# Fitting a nanobody to a MoaF-like domain

A glutamate on one of the target's strands draws a small crowd, with a serine, a histidine and an aspartate from the starting binder gathered around it. The target is a MoaF-like domain-containing protein from Bacteroidota, possibly just one domain of it, and the binder is a 119-residue nanobody. All the structures and binding effects here are predicted by computer, not measured in a lab.

Target: MEAQGQPFRKIETGILTLDVPKSPYPAIGKRVEVDFGEISFVLDFKDQEQMNFKGQNGAMDSVAYTATEIAPNVYMVYWHEPHVGDSVVHIQDFTQSVVYKNITSRNGEFLHLKGTLKIVN

Starting binder: QVQLVESGGGLVQPGGSLRLSCAASGFVFRLSSMYWVRQAPGKGPEWLSHMDRGEGNTKYTDSVKGRFTISRDNAKNTLYLQMNSLKPDDTAVYYCVARAIEYFGPYYWGQGTQVTVSS

A model of the two together, with the target as the first chain:
Amino acid sequence: MEAQGQPFRKIETGILTLDVPKSPYPAIGKRVEVDFGEISFVLDFKDQEQMNFKGQNGAMDSVAYTATEIAPNVYMVYWHEPHVGDSVVHIQDFTQSVVYKNITSRNGEFLHLKGTLKIVN
Amino acid sequence: QVQLVESGGGLVQPGGSLRLSCAASGFVFRLSSMYWVRQAPGKGPEWLSHMDRGEGNTKYTDSVKGRFTISRDNAKNTLYLQMNSLKPDDTAVYYCVARAIEYFGPYYWGQGTQVTVSS
Repeated sequence: MEAQGQPFRKIETGILTLDVPKSPYPAIGKRVEVDFGEISFVLDFKDQEQMNFKGQNGAMDSVAYTATEIAPNVYMVYWHEPHVGDSVVHIQDFTQSVVYKNITSRNGEFLHLKGTLKIVN
Repeated sequence: QVQLVESGGGLVQPGGSLRLSCAASGFVFRLSSMYWVRQAPGKGPEWLSHMDRGEGNTKYTDSVKGRFTISRDNAKNTLYLQMNSLKPDDTAVYYCVARAIEYFGPYYWGQGTQVTVSS
């Protein structure tokens, strides 16, 4: 139902993974190359829940991820790396091909990177 | 591959000073967390100090705070530990330890350098 002359938008709140409906994530079944200058990664989004990633020196890991559309073609994509205890959040802007990365380590260290992204195959 | 090679250990009298170095290779040093850890005979490892990967913020355990100073030279891929006012209780093998940003696994440890503080 739409009010005359004014679009109405309900804002869902609560636990993001339970209470907020998911939008299609454009890279499912594809790889995303992210390049932060001195460091780059290939993120292989196997399906709606699992992503494998590989660093430039061949190191690999597999994680459960969540992607949430936060603006048109902009996604917050996040996961926890149980191997090292890092928590990672990406803001991926597919329109501008820009990615922001925040890493929080188990001991409280922060690292913040900005880079480029590209969907490949 | 990650390599960490410590140097600068040795025998020193109480009250003396030593400077340890750790030459690093095989990872992006500037974007990696670096640590000094020591292990005295019969004891578990003690995490003395670290330098985070961003702006170089540092932390120290209470037993060395004010006496030891961690530093890094990103141009030379080298981590340092300046140890002043050394005590017999500082006798240990000292390890350089890294968490490299491009590796998603464990802490990487050097082989260690022996520091002995004795009269």

Residues are numbered sequentially along each chain, without an antibody numbering scheme. That glutamate is the target's E109, and the site also includes greasy strand residues such as I39, F41 and L111, along with polar loops. The binder approaches with all three of its variable loops, CDR1, CDR2 and CDR3. Each variant is built on the running best and compared with it.

## Around the target's E109 and L111

Consider S to W at position 33, in CDR1, together with F to P at position 104, in CDR3. Predicted affinity falls relative to the starting binder, which remains the running best. There, S33 hydrogen-bonds to the target's E109, while F104 lies across a patch that includes the target's F41, F53 and M60. The variant has no reliable modelled pose, and we cannot tell which change is responsible.

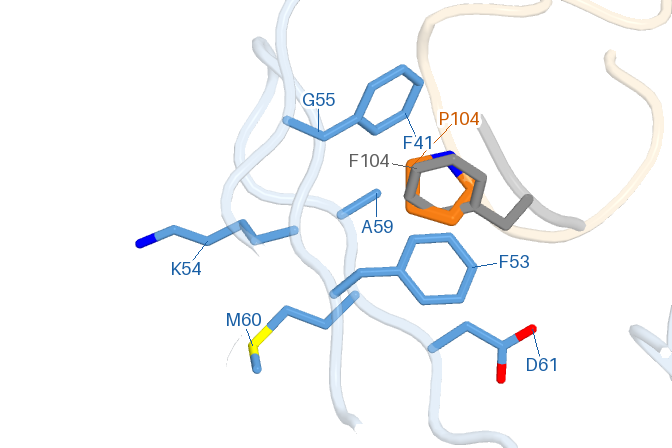
F to P at position 104 near the target's F41, F53 and M60, with the old side chain gray, the new one orange and target residues blue. These views use one predicted model apiece and draw its polar contacts as dashes; some don't hold up in repeat predictions, and the text doesn't count them.

Computationally, the binder carrying S to T at position 33 binds less well than the running best. Threonine keeps the kind of hydroxyl that serine offers the target's E109, yet no dependable pose emerges. Its extra methyl may make that hydrogen bond harder to arrange, though that is a guess. We keep serine.

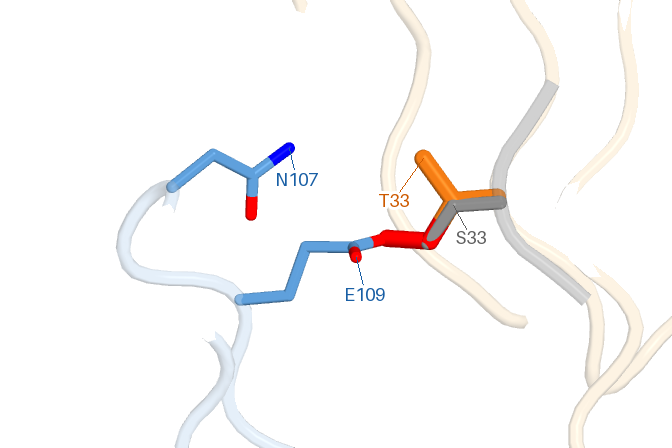
S to T at position 33, beside the target's N107 and E109.

It seems from the prediction that R to M at position 53, in CDR2, is unfavorable to binding. The arginine forms a salt bridge with the target's D86, hydrogen-bonds to its S105 and rests against its L111. Methionine cannot replace the polar interactions, which may be why this variant finds no convincing pose. It is set aside.

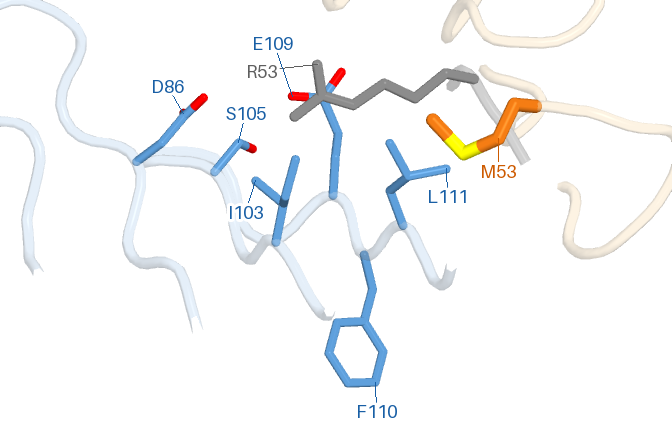
R to M at position 53, with the target's D86, S105 and L111.

Applied together to the running best, S to W at position 33 and R to M at position 53 favor predicted binding, and both carry forward. W33 trades serine's hydrogen bond for broad packing against the target's I103, S105, E109, F110 and L111, plus a hydrogen bond to the F110 backbone. M53 retains only the contact with the target's L111. Elsewhere, the binder's L31 and I101 gain packing on the target's I39 and I103 respectively, while its H50 and E102 lose hydrogen bonds.

Each change has already appeared in a weaker variant, so context matters. Tryptophan now covers some of the surface that arginine touched, suggesting that methionine makes room for the ring and the ring compensates for the lost polar contacts.

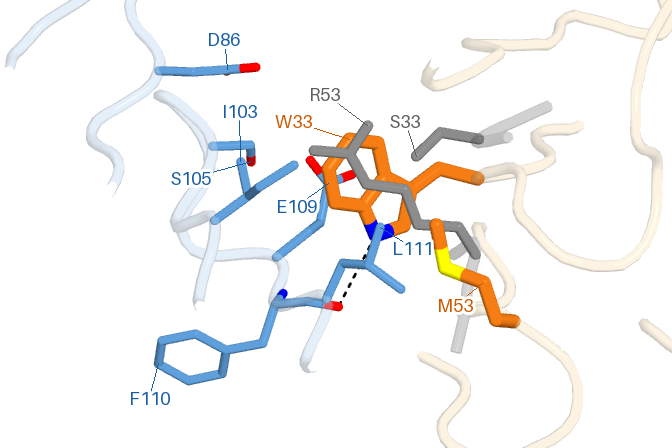
S to W at position 33 and R to M at position 53, with the target's D86, I103, S105, E109, F110 and L111.

Now for I to G at position 101, in CDR3: the binder is predicted to hold the target much more loosely. Isoleucine nestles against the target's I39, I103 and L111, a natural hydrophobic match. Glycine removes that side chain and makes the loop more flexible, and either could explain why the pose becomes uncertain. Isoleucine stays.

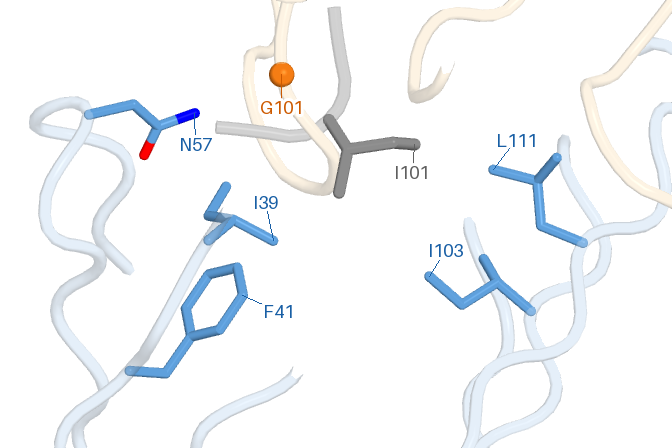
I to G at position 101, among the target's I39, I103 and L111.

Following M to W at position 53, computed binding is essentially unaltered. Both side chains pack on the target's L111, and the larger ring finds no additional partner. With W33 in place, extra bulk here appears to be tolerated without being useful, so we keep methionine.

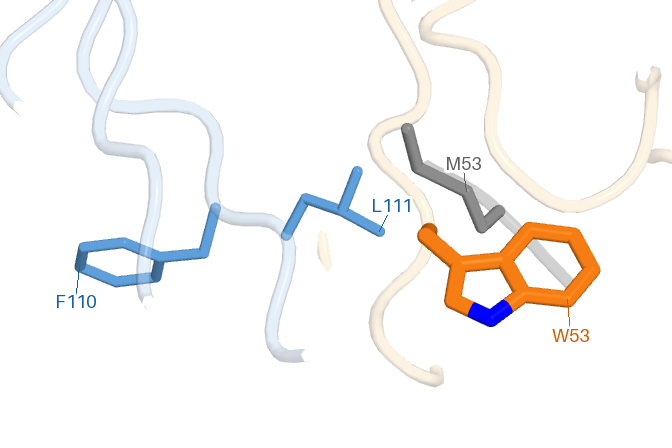
M to W at position 53, next to the target's F110 and L111.

## CDR3 and the surface beneath it

Consider F to P at position 104, this time in the binder that has W33 and M53. Predicted affinity rises, and this becomes the running best. The contacts do not explain the gain: phenylalanine covers the target's F41, F53, K54, G55, A59 and M60, whereas proline only grazes A59 and V84. Proline restricts the backbone and may favor a useful CDR3 shape in this background.

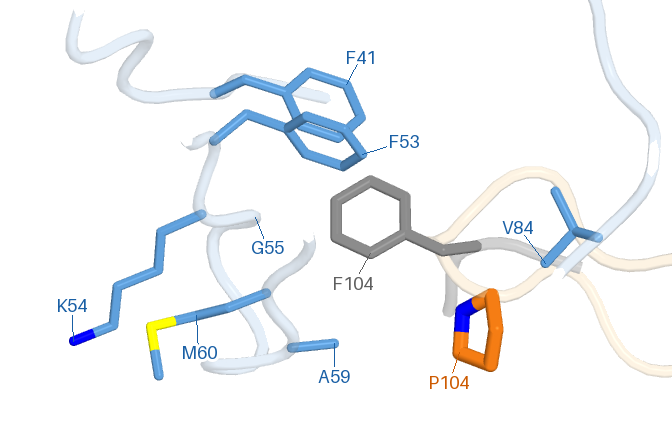
F to P at position 104, with the target's F41, F53, A59, M60 and V84.

Computationally, the binder carrying E to D at position 102 and P to S at position 106, both in CDR3, binds far better than the running best. Both changes carry forward. Locally, little happens: D102 packs on the target's I39 as glutamate did, and S106 brushes its V84 where proline had no stable contact.

But the whole pose shifts. The binder's Y35 gains a hydrogen bond to the target's N107, its H50 regains one to the target's E109, and its R99 adds a salt bridge to the target's E81. This reseating plausibly accounts for the gain, although neither change can be credited alone.

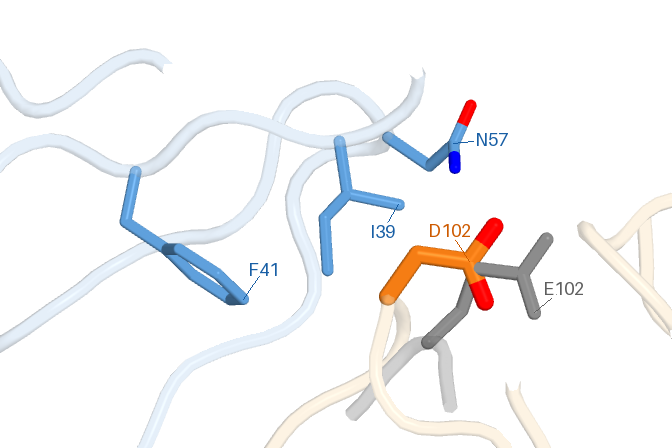
E to D at position 102, near the target's I39, F41 and N57.

The prediction suggests that R to Y at position 99, in CDR3, is strongly unfavorable to binding. Arginine pairs with the target's E81 and D86 and packs on its V84. Tyrosine manages a hydrogen bond to D86 and lies against the target's S105, E109 and L111 instead. The pose moves, and despite some new contacts, the binder's W33 loses part of its packing and Y35 loses its hydrogen bond. A neutral ring is apparently a poor substitute for a positive charge between acids, so arginine stays.

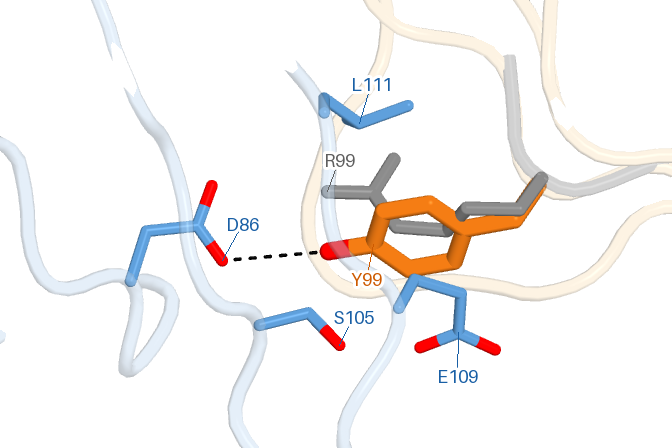
R to Y at position 99, with the old binder laid onto the new pose beside the target's D86, S105, E109 and L111.

Applied to the running best, D to Q at position 102 disfavors modelled binding and is dropped. Glutamine still packs on the target's I39, and the residue adds hydrogen bonds to its Q56, including one between backbones. Meanwhile, the binder's Y35 gains packing on the target's E109 but loses its hydrogen bond to the target's N107. New hydrogen bonds need not be a net gain, and the longer side chain may unsettle the fit elsewhere.

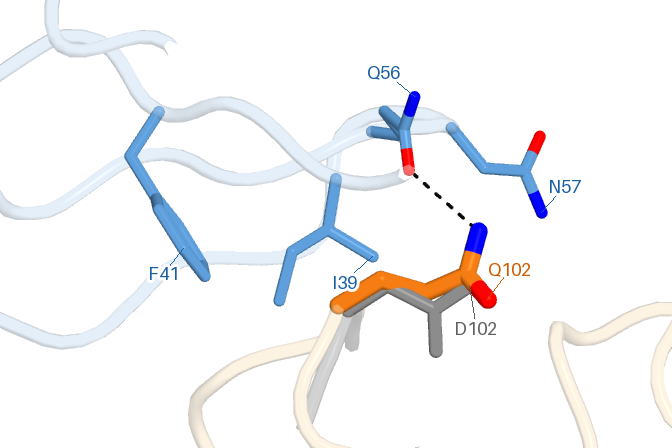
D to Q at position 102, with the target's I39, Q56 and N57.

## The target's loops and the strands between them

As for Y to P at position 107, in CDR3, the binder is expected to hold the target much more loosely. Tyrosine packs on the target's V84 and R106 and hydrogen-bonds to the V84 backbone. Proline makes no lasting contact, and the binder's Y35 and H50 also lose their hydrogen bonds. It probably strains the loop while offering this edge of the site nothing in return. The change is discarded.

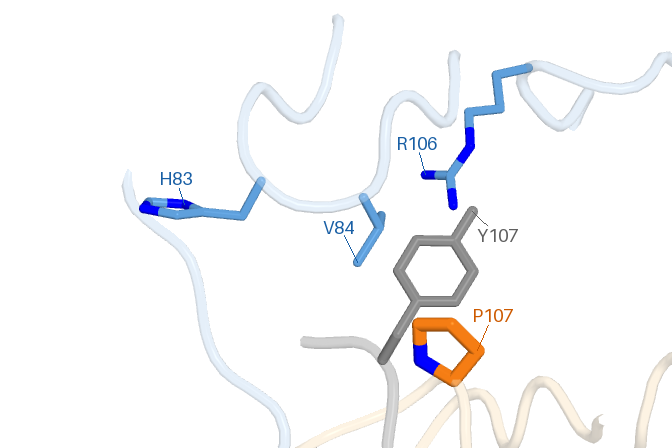
Y to P at position 107, beside the target's H83, V84 and R106.

Following W to Y at position 33, predicted binding is reduced. The smaller ring still lies on the target's S105 and E109 but no longer reaches I103, F110 or L111. The binder's D52 gains packing on E109, evidently too little to compensate. Tryptophan stays, and its reach to the hydrophobic residues looks like the reason it does better.

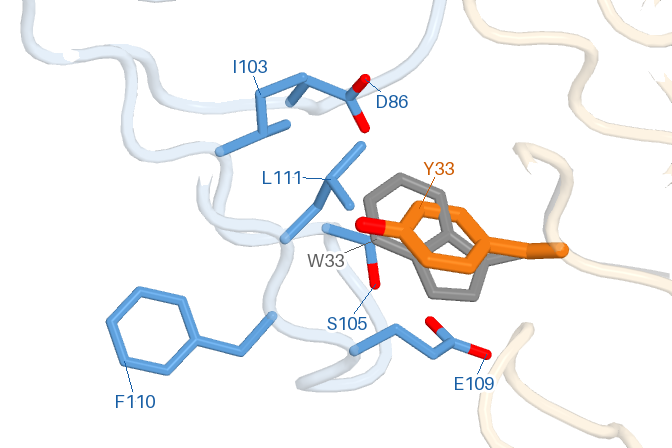
W to Y at position 33, with the target's I103, S105, E109, F110 and L111.

Consider D to Y at position 102 along with P to Y at position 104. Computed affinity drops sharply, and neither is kept. In the running best, D102 touches the target's I39, and P104 has by now settled onto its F41, F53, G55, A59 and M60. The variant has no trustworthy pose. The rings may crowd the surface or reshape CDR3, but their effects cannot be separated.

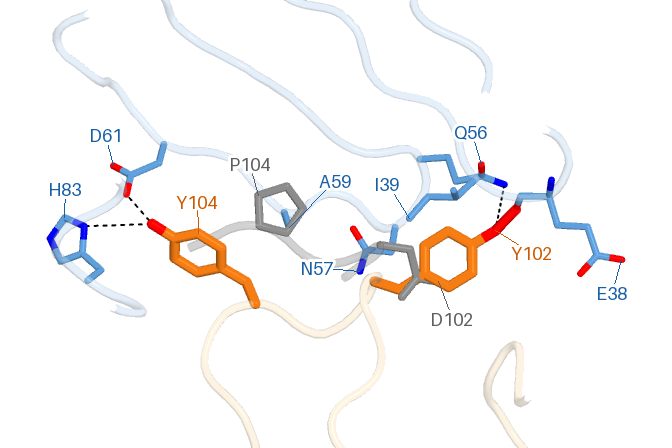
D to Y at position 102 and P to Y at position 104, near the target's I39, Q56, N57 and A59.

Computationally, the binder carrying R to N at position 30, in CDR1, and I to F at position 101 binds far less well than the running best. N30 reduces a salt bridge with the target's E38 to a hydrogen bond. F101 still touches the target's I103 and L111 but leaves I39. The binder's Y35 and Y107 lose hydrogen bonds too, and its P104 slips off the target's M60. Lost charge, altered shape or both could be at fault, and the pair is dropped.

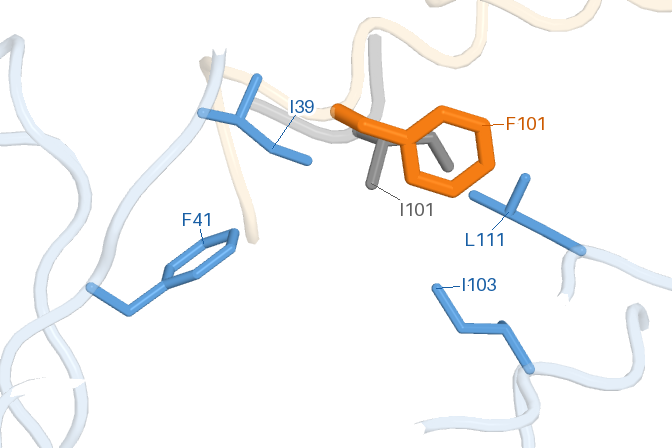
I to F at position 101, with the target's I39, F41, I103 and L111.

It seems that L to V at position 31, in CDR1, combined with G to L at position 105, in CDR3, strongly disfavors predicted binding. V31 packs on the target's I39, as leucine does. The binder's G105 skims the target's M60, D61, H83 and V84, while leucine there packs only on V84. Some contacts appear elsewhere, but the links from the binder's Y35, H50 and R99 to the target's N107, E109 and E81 disappear. Bulk in place of glycine may displace the binder, though the valine could also contribute. Neither change is kept.

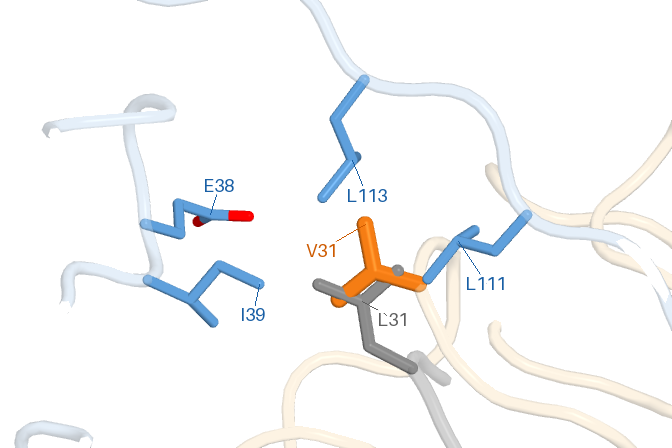
L to V at position 31, near the target's E38 and I39.

Applied to the running best, Y to D at position 107 favors predicted binding and carries forward. Aspartate gives up tyrosine's contacts with the target's V84 and forms a salt bridge with its R106, while the binder's Y35 adds packing on the target's N107. So this position does not need a ring. Unlike proline, aspartate offers the arginine a complementary charge, which probably explains the gain.

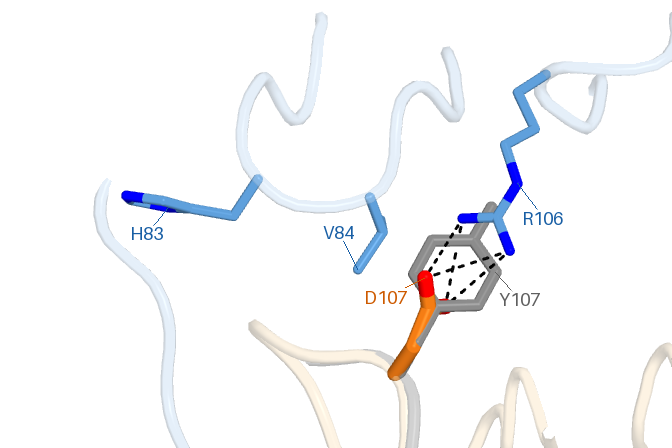
Y to D at position 107, beside the target's H83, V84 and R106.

## What this target wants

That last variant is the best overall, with a confidently modelled interface and much stronger predicted binding than the start. It carries W33, M53, D102, P104, S106 and D107.

Final binder: QVQLVESGGGLVQPGGSLRLSCAASGFVFRLSWMYWVRQAPGKGPEWLSHMDMGEGNTKYTDSVKGRFTISRDNAKNTLYLQMNSLKPDDTAVYYCVARAIDYPGSDYWGQGTQVTVSS

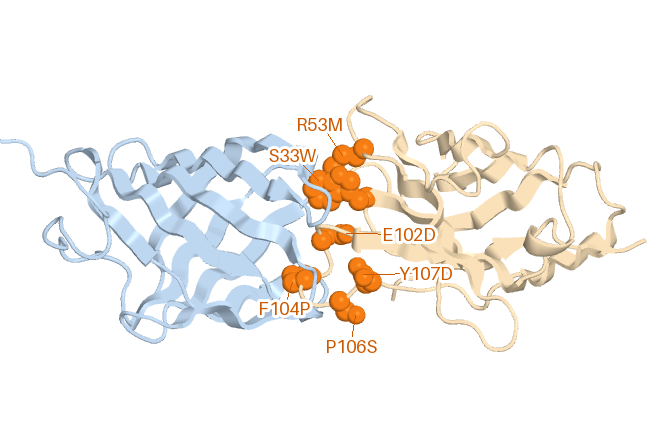
The final complex, with the target pale blue, the binder pale orange and side chains that differ from the start as orange spheres.

The predictions favor hydrophobic coverage of the target's I39, I103 and L111, supplied chiefly by the binder's W33 and I101. Tryptophan at 33 succeeds alongside methionine or tryptophan at 53, both of which rest on the target's L111.

Around that core, they favor matched charges: the binder's R99 against the target's E81 and D86, and its D107 against the target's R106. The binder's R30 also pairs with the target's E38, though it is never tested alone. Hydrogen bonds from the binder's Y35 and H50 to the target's N107 and E109 look worth preserving, since the Y35 bond in particular vanishes in several weaker variants.

In CDR3, the favored combination is a short aspartate at 102, proline at 104 over the target's F41 and F53, glycine at 105 and serine at 106. The predictions argue against shrinking the side chains at 33 or 101, swapping the charge at 99 for a ring, or putting glutamine at 102 or proline at 107. They also counsel caution with added bulk along the tip of CDR3, where the fit of the whole loop appears to matter more than any single new contact.